Biochemist: The target is adenylate kinase from Eubacteriales, with this sequence: MNRVIVLGSPGAGKSTFSRALAEITGLPLYHLDMIWHRPDRTNVSREEFDRKLAEILRYDRWIIDGNYNRTIPVRLEKCDTVFLMDFPVEVCLEGAAERVGKKRPDMPWVEQELDAEFEQFIRDFPKDFLPNIREQLAQCGKKVTVFHSRDEADEYLASAGKNCIPCETYRTDKGIKKYENEKKKAP

The starting design is a 64-residue minibinder: QPVVSEEEIKELLRKYRYYKKKGLLKKEIFRAIYDIMPGAGSSRAHFKQAKEVVKRLEELAAKQ

In silico complex, binder last:
Amino acid sequence: MNRVIVLGSPGAGKSTFSRALAEITGLPLYHLDMIWHRPDRTNVSREEFDRKLAEILRYDRWIIDGNYNRTIPVRLEKCDTVFLMDFPVEVCLEGAAERVGKKRPDMPWVEQELDAEFEQFIRDFPKDFLPNIREQLAQCGKKVTVFHSRDEADEYLASAGKNCIPCETYRTDKGIKKYENEKKKAP
Amino acid sequence: QPVVSEEEIKELLRKYRYYKKKGLLKKEIFRAIYDIMPGAGSSRAHFKQAKEVVKRLEELAAKQ
């Protein structure tokens, strides 16, 4: 795999999966939210976003995480691999709640709340928005892996870590374990 | 600063009016607009942006 897109429900943990995959594969990771949003909570123009996305898509190695439905077709054209995180609503709600008040590498600010309207959007996402995504994936002719649970995604990453260690040391020990071990190391 | 340009809001407004004329429910219109707006991510921030755009379309469509 060289050109990967990661799609999924709100709160599913696309960025967590994408960072873990990047550590294992050595692929450059791009968060679309970090391209669209500015730290002052404004956004770039459509033209600027599309220009930056087009620049990334010219490279032969990347992971791009984020839905950004309007641009899914152009990313599908250029990718070789797709991951879809299609988790149960309650898992997605838990994931969204866990992010409240926490600094994240995939957003330029800290989200302060999970309000009832956004909870309802998460509950409705599998019915209202995933069908269009699934239809595009069924027609894309690319390798698609769909995860229906957190455990499936975790098992995939554990297996990929065993089989996909590059000769160059992109991971100094075990990828995700190294990143988490830095947090767990003695003070 | 608005999520969409003035040119983009004009295009979205034509589509919004078309959907209203066709009898789509408010939720169905939100879904259709969300899929085509410039920044249709899955975060709370994008959900809020999409709501603001649709609210602006509702207000523009209500002007006489």

How does it sit on the target?

Structural biologist: Binder helix 2 lays F30 and Y34 against target F121 and F129. The following loop runs past target W36, Y68 and N69, and helix 3 sets F47 against target E117, F118 and F121. Salt bridges flank these contacts. All structures and outcomes here are computed by a model that predicts and rates the interface, not measured.

Biochemist: What happens with the swap F47Q?

Structural biologist: Binder F47 rests on target E117, F118 and F121. With glutamine, computed binding goes down sharply, and no reliable pose emerges. A flexible polar amide probably cannot replace a ring against two phenylalanines.

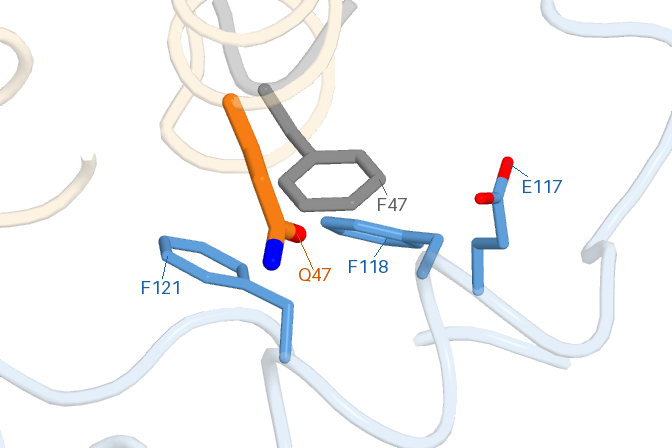
F47Q laid onto the earlier pose, with the old side chain gray, the new one orange and target E117, F118 and F121 blue. Dashes in these pictures mark polar contacts in a single prediction; some don't hold up in repeat predictions, and the text doesn't count them.

Biochemist: And Y34R, in helix 2?

Structural biologist: The tyrosine lies against target F121 and F129. This candidate is a far poorer predicted binder than the baseline, meaning the best design so far. Its placement is uncertain, but trading an aromatic face for a charge likely suits that nonpolar patch badly.

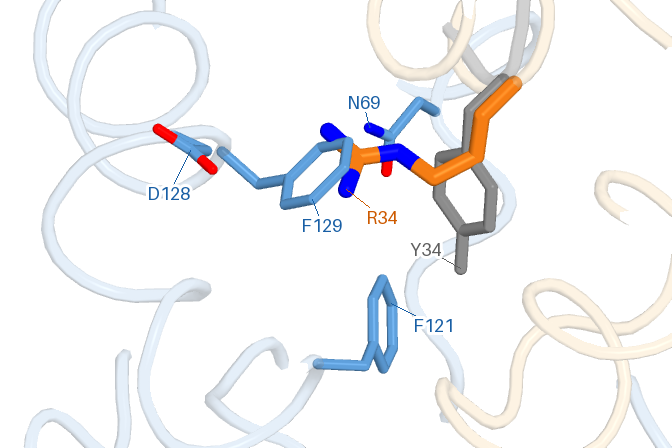
Y34R laid onto the earlier pose, near target N69, F121, D128 and F129.

Biochemist: What about A40I, in the loop after that helix?

Structural biologist: Binder A40 hydrogen-bonds with target Y68 and N69, backbone to backbone. Isoleucine underperforms badly in silico and yields no convincing pose. Its branched bulk may keep the backbones from meeting.

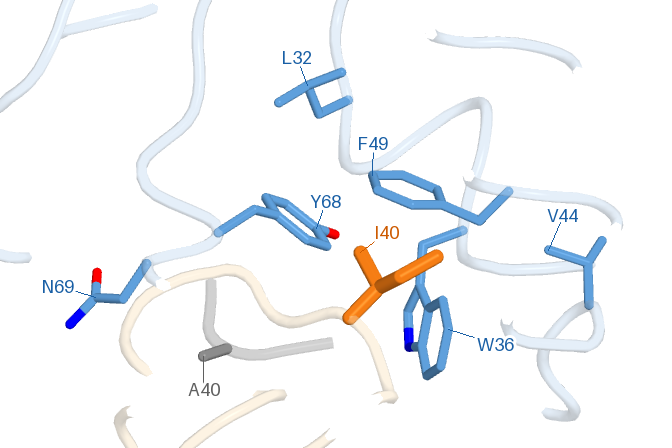
A40I laid onto the earlier pose, among target L32, W36, V44, F49, Y68 and N69.

Biochemist: How does P38V fare in the same loop?

Structural biologist: The proline nestles against target W36 and R46, and its backbone hydrogen-bonds to target R70. Computed binding goes down steeply, leaving the pose uncertain. Valine is similarly small and nonpolar, so proline's ring and its restraint on the loop may be what matters.

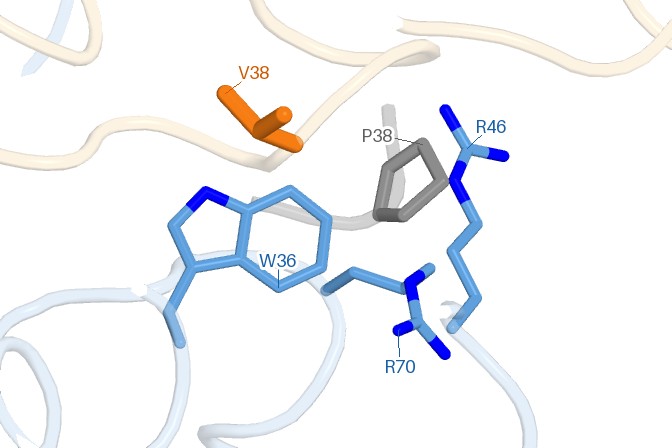
P38V beside target W36, R46 and R70.

Biochemist: What does A40N do?

Structural biologist: It replaces the alanine whose backbone pairs with target Y68 and N69, giving a poorer predicted binder. The pose shifts, and asparagine lies against target W36, F49 and Y68 without that pairing. Binder E8, P38 and S42 lose their packing against target R46, W36 and P10, respectively. Accommodating the larger side chain seems to disturb the wider fit.

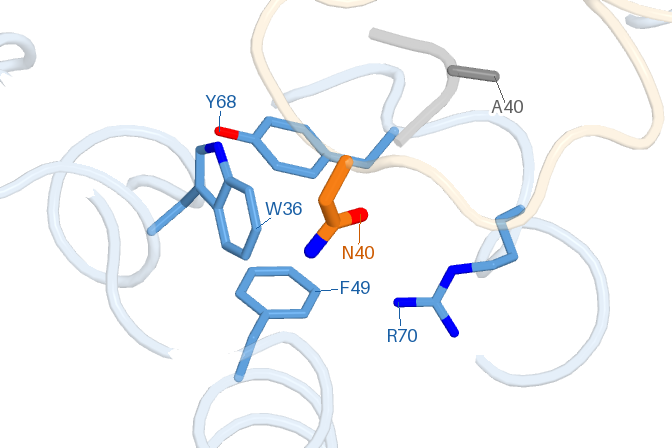
A40N with the old binder laid onto the new pose, near target W36, F49, Y68 and R70.

Biochemist: And P38Y?

Structural biologist: Tyrosine replaces the proline resting on target W36 and R46, and the candidate underperforms by a wide margin in silico. There is no dependable pose to inspect, though added bulk and a looser loop could both contribute.

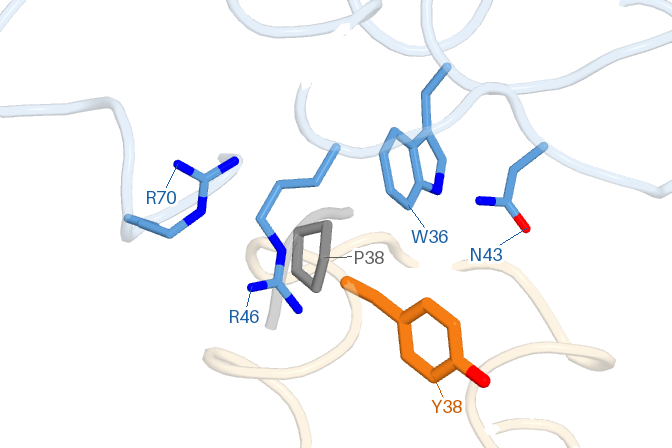
P38Y with target W36, N43, R46 and R70.

Biochemist: What about M37F, next door?

Structural biologist: This loop methionine only grazes target R70. Computed binding is essentially unchanged, so the swap is not kept. Phenylalanine also just brushes R70, while the backbone of binder V3 gains a hydrogen bond to target N43. Position 37 probably contributes little to the interface.

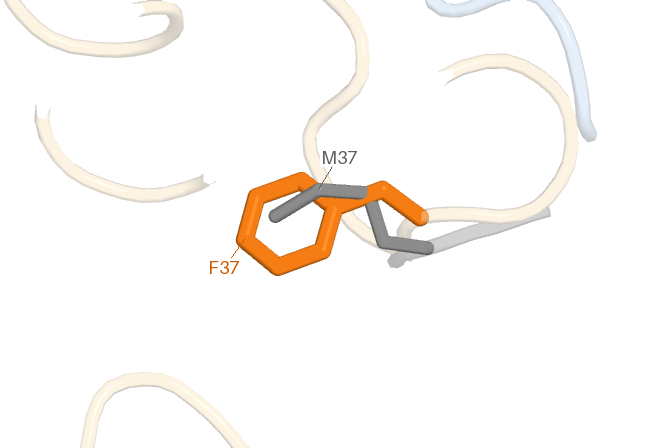
M37F, with no target residue close enough to draw.

Biochemist: How about A45R, in helix 3?

Structural biologist: The alanine touches target W109. The candidate performs about like the baseline in silico, and alanine stays. Arginine keeps that contact, reaches target H37 and hydrogen-bonds to the backbone of target R41. The cost of ordering a long side chain may cancel those gains.

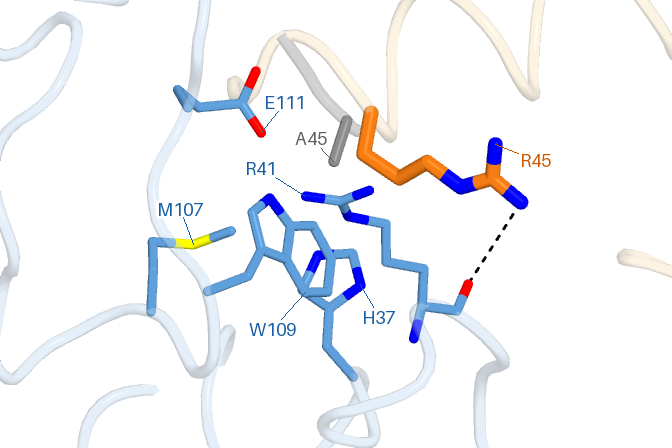
A45R among target H37, R41, M107, W109 and E111.

Biochemist: What comes of P38M?

Structural biologist: The proline contacts target W36 and R46, plus R70 through its backbone. With methionine, computed binding goes down. Of those partners only W36 remains. Binder A40 gains packing against target F129, but binder D35 and A40 lose their hydrogen bonds to target N69, as does binder H46 to target H37. This suggests that proline organizes the surrounding interface.

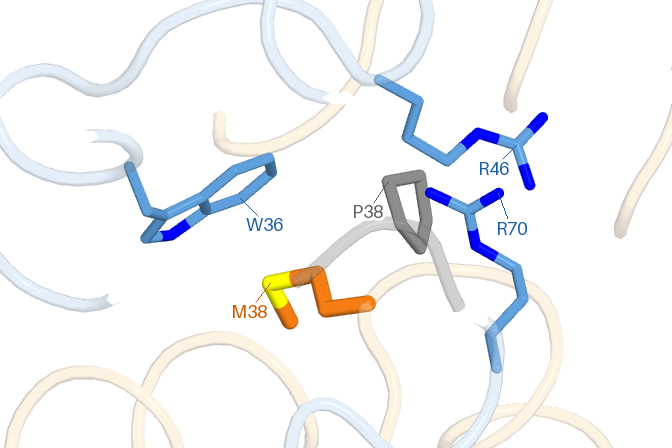
P38M near target W36, R46 and R70.

Biochemist: What does F47Y do, back in helix 3?

Structural biologist: It adds a hydroxyl to the ring lying against target E117, F118 and F121. The candidate underperforms severely in silico, and its position on the target is unclear. Since glutamine also fares poorly, this site probably favors a wholly nonpolar side chain, and it may have no room for the hydroxyl.

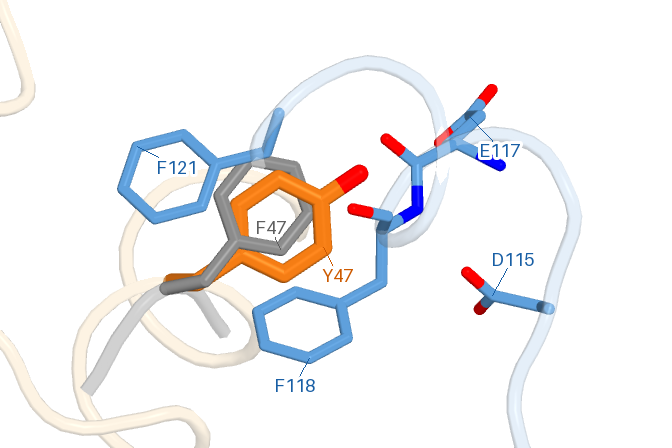
F47Y among target D115, E117, F118 and F121.

Biochemist: And Q1E, at the binder's N-terminus?

Structural biologist: The glutamine makes only glancing contact with target R38, T42 and N43. The candidate is a much poorer predicted binder, with no trustworthy pose. The swap adds negative charge, but those faint contacts do not explain so large an effect.

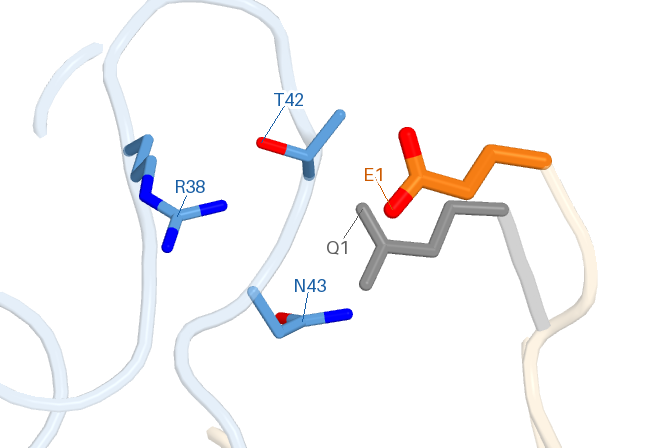
Q1E beside target R38, T42 and N43.

Biochemist: What about S43V, just before helix 3?

Structural biologist: The serine lightly brushes target D33, H37 and F118. Computed binding goes down a long way, and the binder cannot be placed reliably. A branched, nonpolar side chain might crowd this turn, though the contacts alone do not settle it.

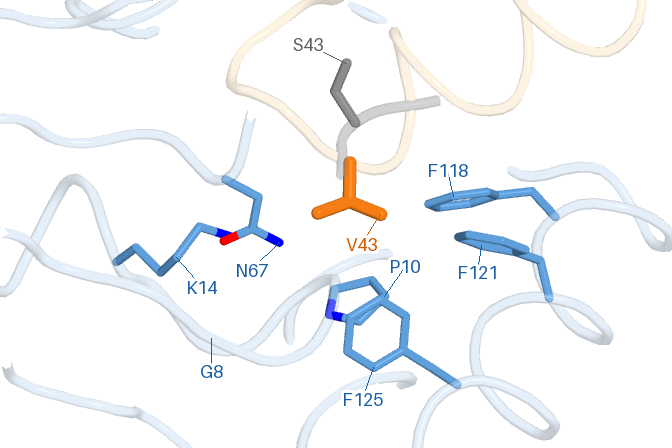
S43V among target G8, P10, K14, N67, F118, F121 and F125.

Biochemist: How does V3D fare?

Structural biologist: This valine in the binder's N-terminal tail skims target W36 and N43. Aspartate underperforms heavily in silico and gives no settled pose. A charge beside the tryptophan may be unwelcome, but such slight contact is thin evidence.

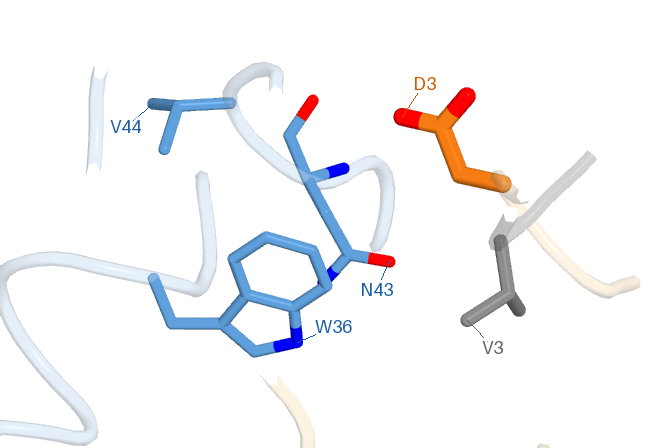
V3D near target W36, N43 and V44.

Biochemist: What does D35N do, in helix 2?

Structural biologist: The aspartate hydrogen-bonds to target N69. Computed binding goes up, and this candidate becomes the baseline. Asparagine keeps that bond, while the binder's backbone gains one from V3 to target N43 and loses one from P38 to target R70. A neutral amide is plausibly easier than a carboxylate to shield from water near target F129.

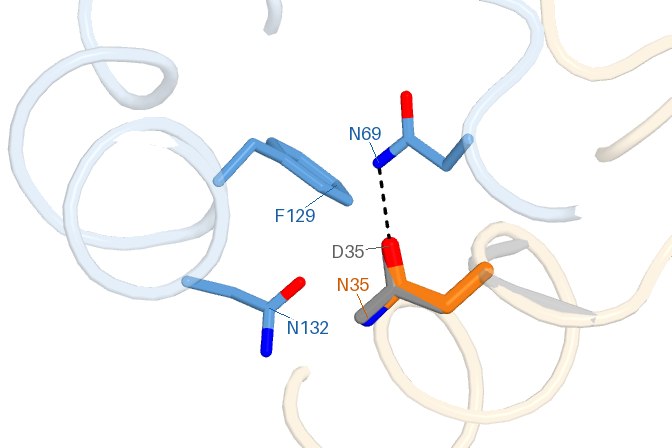
D35N beside target N69, F129 and N132.

Biochemist: With N35 in place, what about H46N?

Structural biologist: In this baseline, the helix 3 histidine presses against target W36, H37 and Y68 and hydrogen-bonds to target D33, H37 and Y68. The candidate is a far better predicted binder, so the baseline now carries D35N+H46N. Asparagine keeps the bonds to H37 and Y68 without the ring's packing, and binder N35 now also rests against target N132. The smaller amide may make those bonds with less crowding, although the contacts do not fully explain the size of the gain.

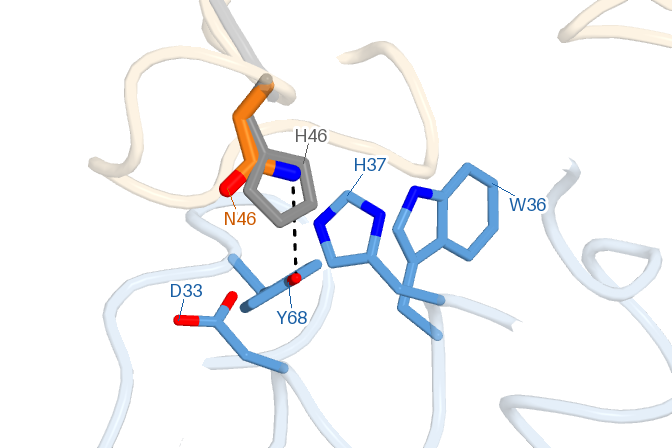
H46N with target D33, W36, H37 and Y68.

Biochemist: And Y34K on that baseline?

Structural biologist: The tyrosine still lies on target F121 and F129. Computed binding goes down drastically, with no credible pose. As with arginine, the likely trouble is a flexible, charged chain where the target offers aromatic packing.

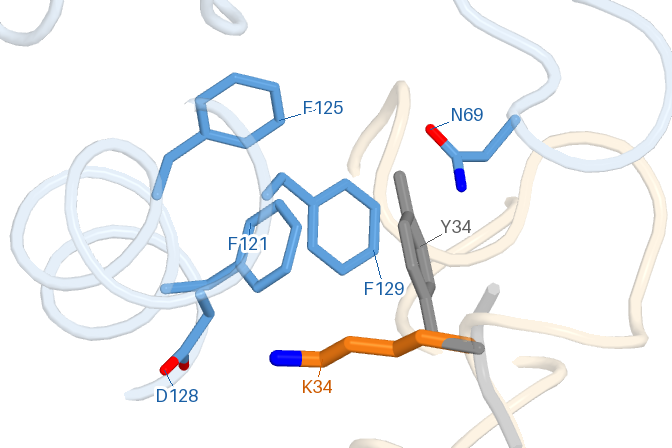
Y34K among target N69, F121, F125, D128 and F129.

Biochemist: What happens with A40R?

Structural biologist: The alanine now sits against target Y68 and pairs with its backbone. Arginine greatly underperforms in silico. Its backbone bonds to target Y68 and N69, and binder N46 gains a bond to target D33, but binder V3 loses its bond to target N43 and binder N35 its packing against target N132. Bulk again seems costly here, though these mixed changes hardly account for the whole drop.

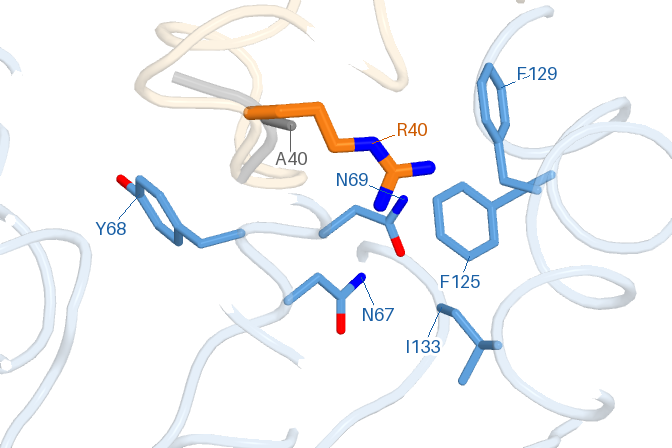
A40R among target N67, Y68, N69, F125, F129 and I133.

Biochemist: And A40G?

Structural biologist: This removes the methyl group from the alanine against target Y68. Computed binding holds about level, and the baseline stands. Glycine keeps the backbone bond to Y68 but not the packing. Binder Q1 and N35 no longer pack against target T42 and N132, respectively, and binder V3 loses its bond to target N43. Smallness apparently matters more than the methyl itself.

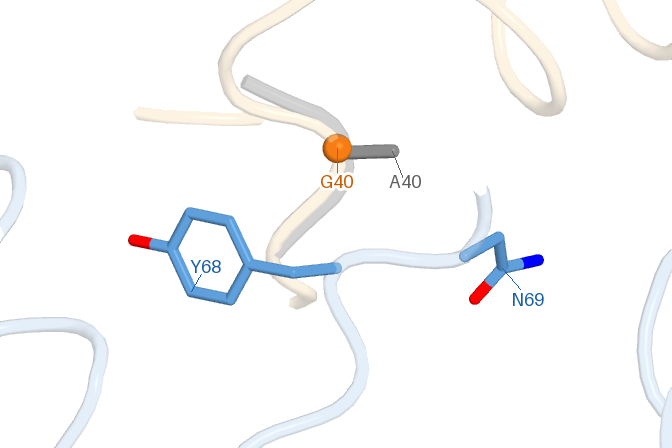
A40G beside target Y68 and N69.

Biochemist: Which design comes out best overall?

Structural biologist: D35N+H46N, a far better predicted binder than the start, with a confidently modelled interface: QPVVSEEEIKELLRKYRYYKKKGLLKKEIFRAIYNIMPGAGSSRANFKQAKEVVKRLEELAAKQ

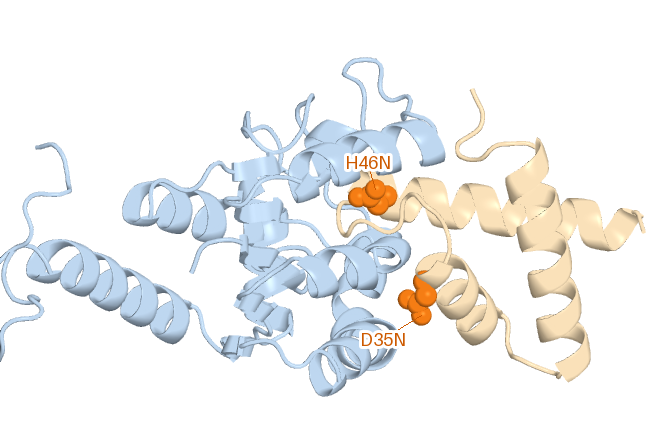
The whole final complex, with the target pale blue, the binder pale orange and the side chains changed by D35N+H46N as orange spheres.

Biochemist: So what does this target want from a binder?

Structural biologist: The predictions favor aromatic rings on its phenylalanines: binder Y34 against target F121 and F129, and binder F47 against target F118 and F121. Avoid positive charge at 34 and added polarity at 47, even a hydroxyl. In the binder's loop, they favor proline at 38, alanine or glycine at 40 for backbone pairing with target Y68, and serine over valine at 43.

Asparagine is preferred at binder 35, facing target N69, and at 46, facing target H37 and Y68. Acidic residues at binder 1 and 3 are disfavored, while the larger side chains tried at 37 and 45 add nothing. Salt bridges from binder E8, K27, R31, R44 and K51 persist in the final model, though no swap tests their worth.